# Designing a minibinder against a Butyricicoccus HMA domain

The surface this binder covers is mostly one face of a helix, plus a little neighboring loop and strand, on an HMA domain-containing protein from Butyricicoccus. The binder is a 94-residue miniprotein that meets this face with its second and third helices. All structures and binding effects here come from computation, with no measurement behind them.

Target sequence: MAIREARFRCTGTPDYGMLREQISMLHGVTAMAIDPQNAGVIVDWEDTQITPLRIELTLNAMGYQKL

Starting binder: MKGIKKNATKLIAKIAKENGKVSSDMELIFPVFLFNAKNIDKMSSKKDGIDLVDDVKSKLLQHVEEENFSEKERKKYRDVIKAIADFLIKLIKQ

The predicted pose of the binder on its target:
């Protein structure tokens, strides 16, 4: 199918180690990039393996808001 | 608005106790609501707070329908999501 991408920003104090650990548990995520200057995270995923909603809710639970 | 996260935490603790062990999807439901309740505490507009609760409720309900749960699990998660959302809206409107 297709690789999709979304951008997120932490509204508090980010814990990138915890985020990387939690994202590594999600099947279908193909890449993650961290932009610490902007407290930002970019997530790429294969849309046949995982839904954008699951990614958004997982990030939201970790304190990240979809941009 | 103040006290939204504090009171949401109390309700969630009660629901968790009443339901015993928290499933993996309850682990998503509770922290998503708590994160957004914290954001509502920073808002000055009641309408913005209610809109955020409605948005979170819709996304969580959609998640419950998209995941491969039994109907018994879906009913349970829907009831919990609706209960927390209704509580938060009532709290905002006070």
């Amino acid at each position: 199918m297709a690789i999709r991408e979304a951008r997120f920003r932490c509204t508090g104090t980010p814990d990138y180690g915890m985020l990387r650990e939690q994202i590594s548990m999600l099947h279908g995520v193909t890449a993650m990039a961290i932009d610490p200057q902007n407290a930002g995270v970019i997530v790429d995923w294969e849309d046949t393996q995982i839904t954008p909603l699951r990614i958004e809710l997982t990030l939201n639970a970790m304190g990240y808001q979809k941009l | 608005m103040k006290g939204i996260k504090k009171n949401a935490t109390k309700l969630i603790a009660k629901i968790a106790k009443e339901n015993g062990k928290v499933s993996s999807d309850m682990e998503l439901i509770f922290p998503v609501f708590l994160f957004n309740a914290k954001n509502i505490d920073k808002m000055s507009s009641k309408k913005d707070g209610i809109d955020l609760v409605d948005d979170v409720k819709s996304k969580l309900l959609q998640h419950v329908e998209e995941e491969n749960f039994s109907e018994k699990e879906r009913k349970k998660y829907r009831d919990v999501i609706k209960a927390i959302a209704d509580f938060l809206i009532k709290l905002i409107k006070q």

On the target helix, L53, L57 and A61 offer nonpolar surface, while R54, E56 and N60 offer charges and hydrogen-bonding groups. From binder helix 2, D25 forms a salt bridge with target R54, and N36 hydrogen bonds to target N60. Between them, binder L28, P31, V32 and F35 lie along the target from L57 to Y64. From binder helix 3, K59 pairs with target E56, K59 and Q62 rest on target L53, and L60 and H63 meet target L57.

Each candidate is built from, and compared with, the best design so far, which I call the parent.

## Around target L57

The first candidate changes L to G at position 28, in binder helix 2. On this prediction, the substitution would make binding much weaker. The parent's leucine sits against target L57, whereas the glycine variant has no reliable docked arrangement. Glycine removes the whole side chain and also favors helices poorly, so lost packing and a looser helix are both plausible causes.

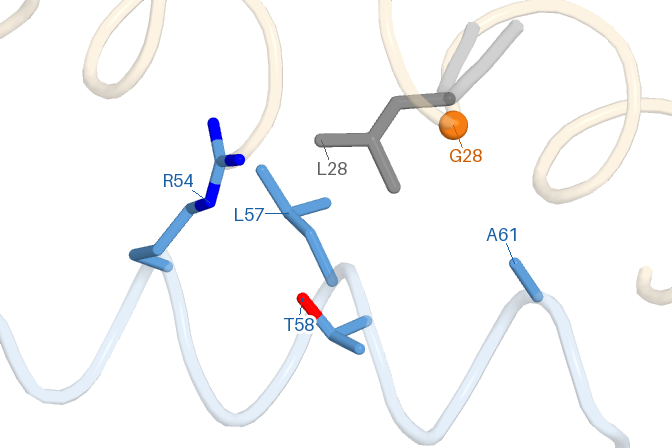
L to G at binder position 28 near target R54, L57, T58 and A61, with the old side chain in gray, the new one in orange and target residues in blue. Throughout, dashed lines are the polar contacts of just the one model drawn; the discussion ignores those that don't recur across predictions.

Next come D to P at position 25, in helix 2, and L to A at position 60, in helix 3. Predicted affinity after the pair stands far below the parent's, and the complex cannot be placed with confidence. Proline cannot keep the aspartate's salt bridge to target R54 and may strain the helix, while alanine has much less surface to offer target L57. The two effects cannot be separated here.

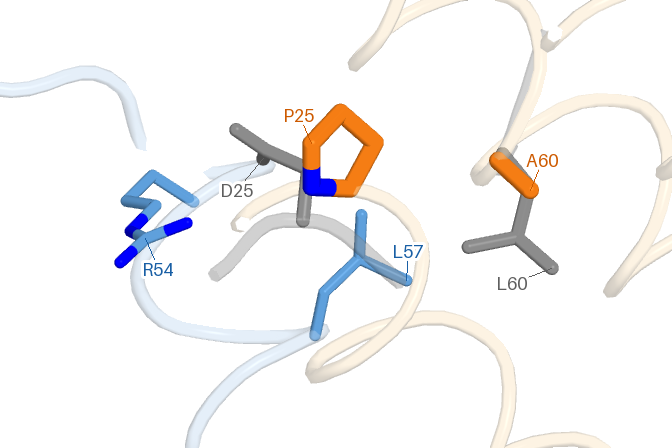
D to P at position 25 and L to A at position 60, overlaid on the parent's pose, with target R54 and L57.

Changing V to L at position 32, in helix 2, strongly disfavors binding in the model. The valine nestles against target L57, N60 and A61, but with leucine no dependable pose emerges. Both are hydrophobic, so I suspect shape: leucine reaches farther and may hold the helices apart.

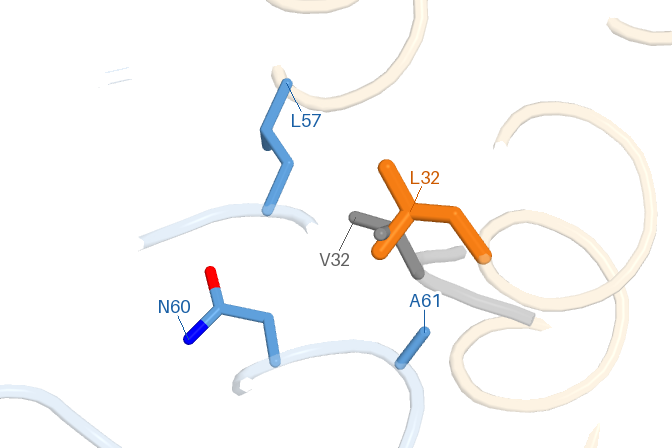
V to L at position 32, beside target L57, N60 and A61.

Under L to W at position 60, the computed affinity moves sharply downward. The binder's leucine lies against target L57, and the tryptophan variant has no trustworthy pose. A large, rigid indole probably cannot fit where several binder side chains already converge. The parent is still the starting design.

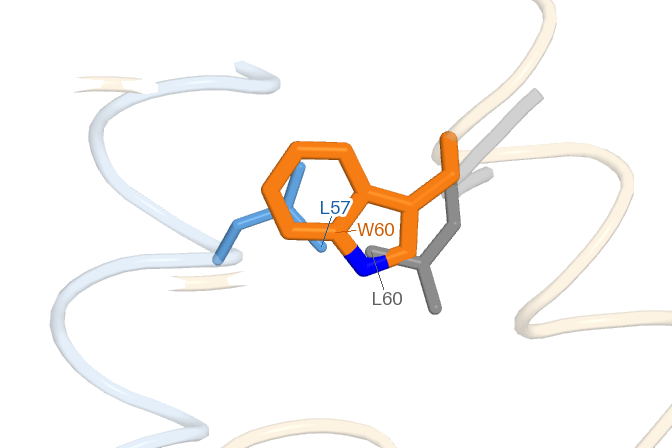
L to W at position 60, next to target L57.

## The two ends of binder helix 2

If we introduce D to Y at position 25, what we expect to see is roughly steady binding. The salt bridge to target R54 gives way to a glancing contact from tyrosine, and binder E66 picks up a hydrogen bond to target T51. That bond may compensate, or the original ion pair may contribute little. The parent stays as it is.

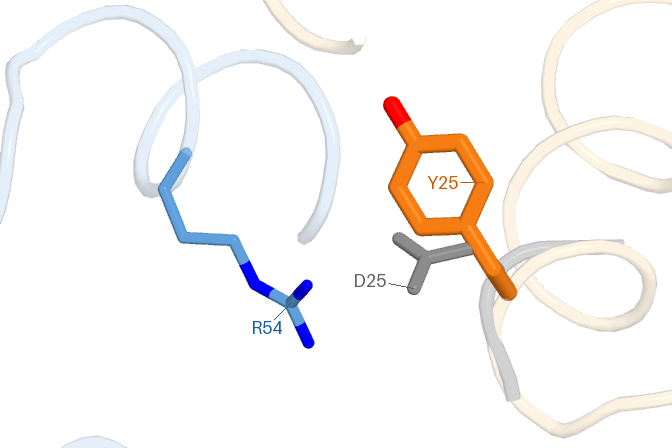
D to Y at position 25, with target R54.

The next variant has D to E at position 25, and its predicted binding is stronger than the parent's. Glutamate keeps the negative charge and adds a methylene, yet in this model it makes no persistent target contact, where aspartate pairs with R54. The contacts therefore don't explain the gain. Glutamate's greater preference for helices is one possibility. This candidate becomes the parent.

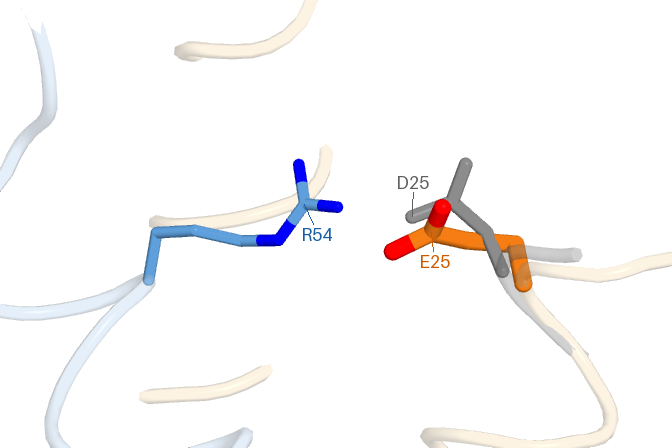
D to E at position 25, with target R54.

At the other end of the helix, N to Q at position 39 would, on this prediction, make binding stronger. Both amides only graze target T11 and Q65, and binder F35 loses its packing against target Y64. Again, the contacts offer no clear reason, although glutamine has more reach and generally suits a helix better. Q39 is carried forward alongside E25.

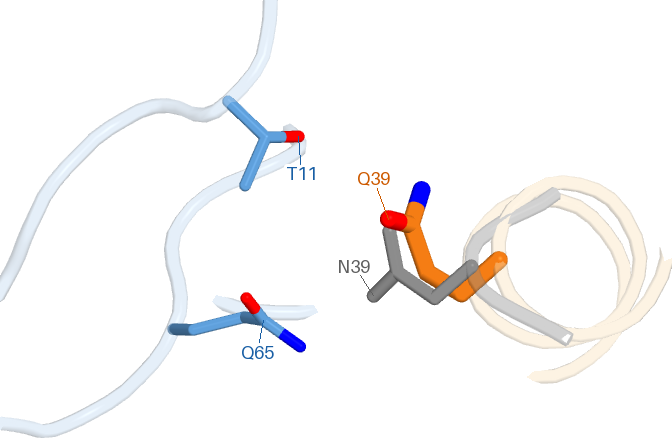
N to Q at position 39, near target T11 and Q65.

## The patch at target N60 and A61

This candidate combines F to L at position 35, in helix 2, with E to R at position 67, in a binder loop. Modelled affinity afterward stands far below the parent's, with no convincing pose. In the parent, F35 covers target N60, G63 and Q65, and E67 just brushes target R54. Leucine gives up the broad aromatic face, and arginine brings a positive charge near another one. Either could be responsible.

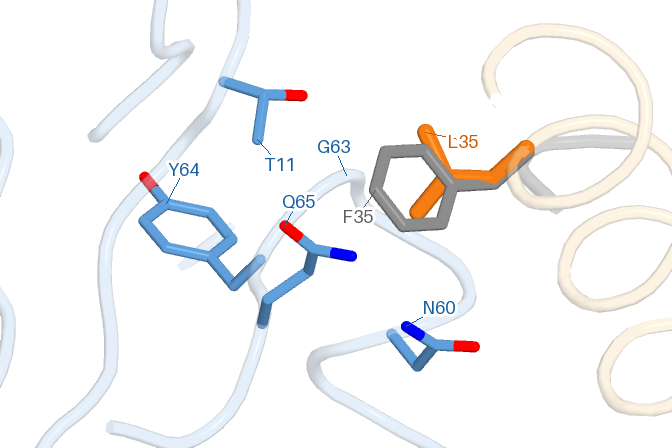
F to L at position 35, superimposed on the parent's pose, with target T11, N60, G63, Y64 and Q65.

Pairing V to L at position 32 with F to L at position 35 heavily disfavors binding in the prediction. Binder L32 touches target N60 as well as the L57 and A61 that valine covers in this parent, but L35 only skims target N60 and G63. Binder P31 also loses target A61, and binder N36 loses its hydrogen bond to target N60. This fits the idea that a longer residue at 32 displaces its neighbors, though L35 may share the blame.

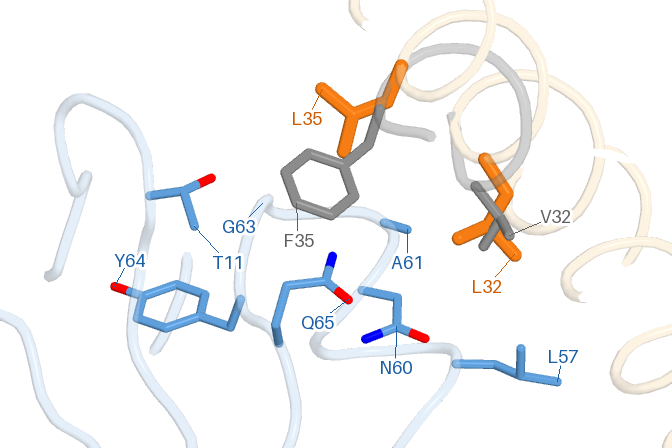
V to L at position 32 and F to L at position 35, with target T11, L57, N60, A61, G63, Y64 and Q65.

Under P to A at position 31 together with F to N at position 35, predicted affinity moves upward. Alanine keeps the proline's contact with target A61. Asparagine trades the ring's packing for a hydrogen bond to the backbone of target N60 and a contact with target A61. Binder Q39 now hydrogen bonds to target T11 as well.

Alanine restores a backbone NH that may steady the helix, and a small amide can satisfy a backbone group that phenylalanine can only cover. Neither substitution is tested alone, so the credit belongs to the pair. Both enter the parent, whose model also shows binder E25 and E67 forming salt bridges with target R54.

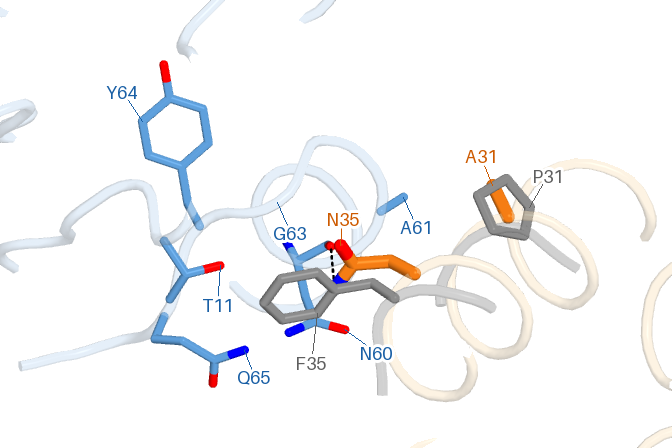
P to A at position 31 and F to N at position 35, with target T11, N60, A61, G63, Y64 and Q65.

If we introduce N to T at position 36, in helix 2, the expected result is looser binding. Asparagine hydrogen bonds to target N60, while threonine makes no lasting target contact. Binder Q39 shifts from its bond with target T11 to packing on target Q65, and binder N35 gains a bond to the backbone of target A61. Threonine is probably too short to replace the amide, and the new contacts apparently don't cover the loss.

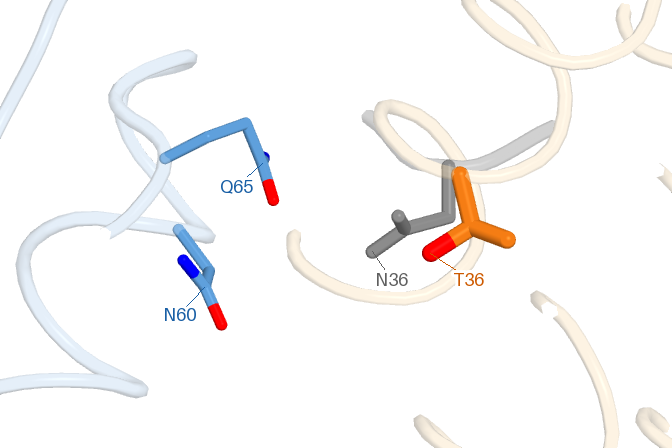
N to T at position 36, with target N60 and Q65.

## The edge at target T11 and Q65

For the variant with Q to M at position 39, computed binding is on par with the parent's. The hydrogen bond to target T11 disappears, and methionine leans on target Q65 instead. A flexible side chain of similar length seems able to exchange a polar contact for a packing one. The parent keeps Q39.

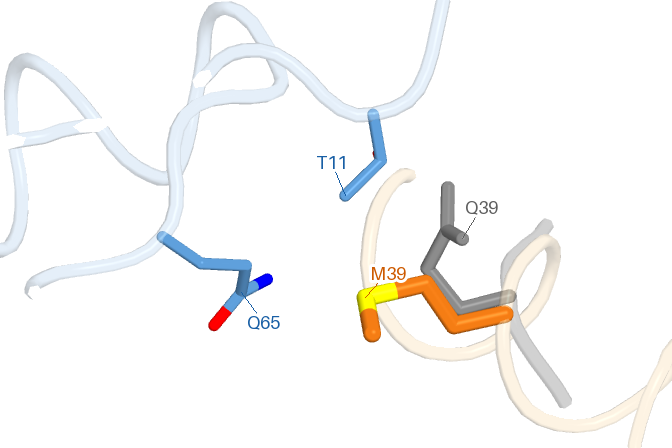
Q to M at position 39, with target T11 and Q65.

On this prediction, Q to F at position 39 would make binding weaker. Phenylalanine rests against target T11 but cannot hydrogen bond to it. Since methionine gives up the same bond without a penalty, the ring's bulk and rigidity are the likelier problem.

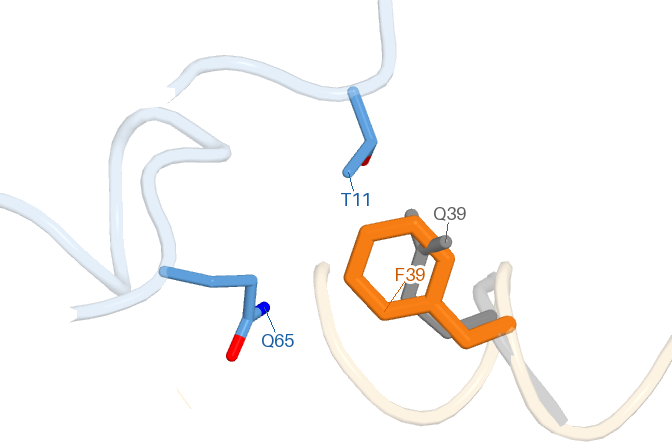
Q to F at position 39, with target T11 and Q65.

## Around target R54

Predicted affinity after E to D at position 25 stands about level with the parent's. The shorter acid no longer holds target R54, and the contacts of binder A31 with target A61 and binder Q39 with target T11 also drop out. The contacts don't explain why this costs so little. Glutamate's earlier advantage evidently does not appear in every background, but E25 is retained.

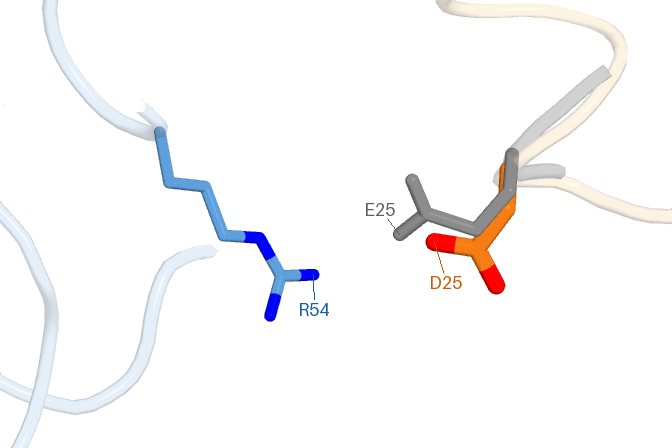
E to D at position 25, with target R54.

Combining E to H at position 25 with E to I at position 67 disfavors binding in the model. Both glutamates pair with target R54 in the parent, and neither replacement keeps a stable target contact. Binder A31 also comes off target A61. Given the previous candidate, a reasonable inference is that R54 can spare one acidic partner more easily than both.

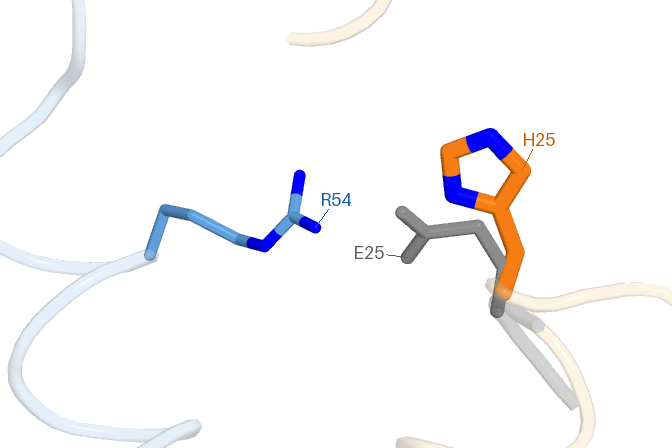
E to H at position 25, with target R54.

Under L to V at position 28 plus E to M at position 67, computed affinity moves steeply downward. Valine loses the leucine's packing on target L57 and only grazes target A61, while methionine replaces a salt bridge with faint contact to target R54. Binder E25 and H63 also lose R54, though binder N35 gains packing on target G63. The result agrees with the glycine candidate in suggesting that position 28 needs leucine's reach, but the lost charge may matter too.

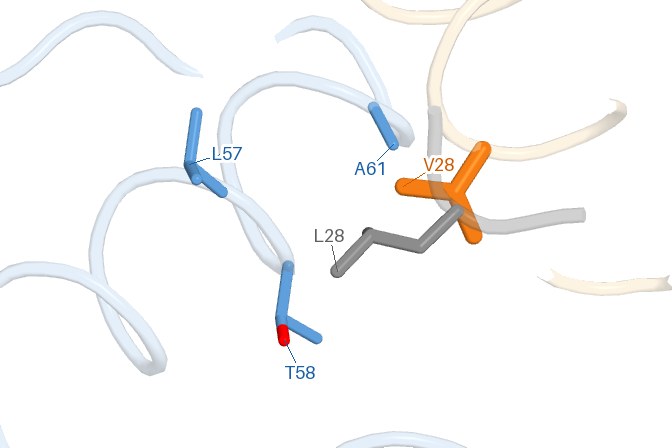
L to V at position 28, with target L57, T58 and A61.

If we introduce E to W at position 67 alone, the prediction is looser binding. Tryptophan finds no consistent target contact, and both salt bridges to target R54 vanish, including the one from binder E25. Binder A31 loses target A61 too. New contacts from binder L28 to target R54 and binder E66 to target T51 apparently fall short of compensating. This supports an acid at 67, although tryptophan's size may contribute.

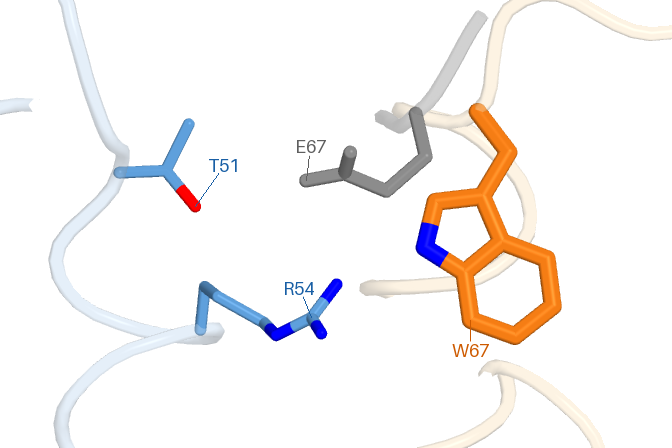
E to W at position 67, with target T51 and R54.

## What this target wants from a binder

The best design overall carries D to E at position 25, P to A at position 31, F to N at position 35 and N to Q at position 39. It is predicted to bind far better than the starting design, with a confidently modelled interface.

Final binder: MKGIKKNATKLIAKIAKENGKVSSEMELIFAVFLNNAKQIDKMSSKKDGIDLVDDVKSKLLQHVEEENFSEKERKKYRDVIKAIADFLIKLIKQ

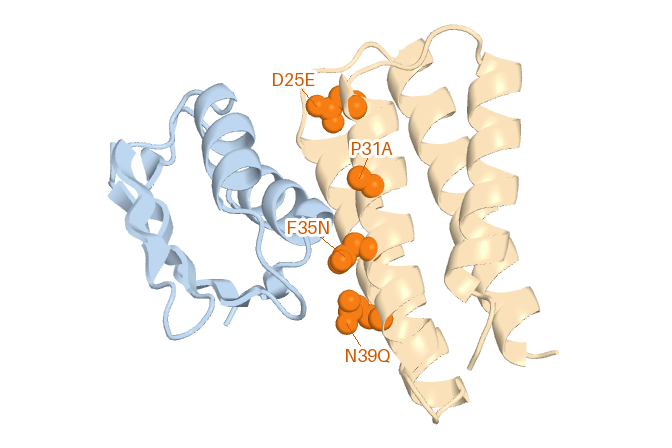
The complete final complex, with the target in pale blue, the binder in pale orange and side chains that differ from the start as orange spheres.

The predictions favor a closely fitted hydrophobic center on target L57 and A61, made from binder L28, V32 and L60. Avoid shrinking position 28 or enlarging positions 32 and 60. Binder K59, Q62 and H63 complete the coverage of target L53, R54, E56 and L57, but are never varied, so their preferences are unknown.

Around target N60, the models favor small amides: binder N36 for a hydrogen bond to that residue, and N35, together with A31, for one to its backbone. Threonine at 36 is disfavored, as are both combinations containing leucine at 35. At position 39, facing target T11 and Q65, they favor a long, flexible side chain such as glutamine or methionine over an aromatic ring.

Finally, the predictions favor acidic partners for target R54. Glutamate at binder position 67 looks worth keeping, while position 25 is more forgiving, with glutamate matching or beating aspartate. Avoid changes that leave that arginine without either salt bridge.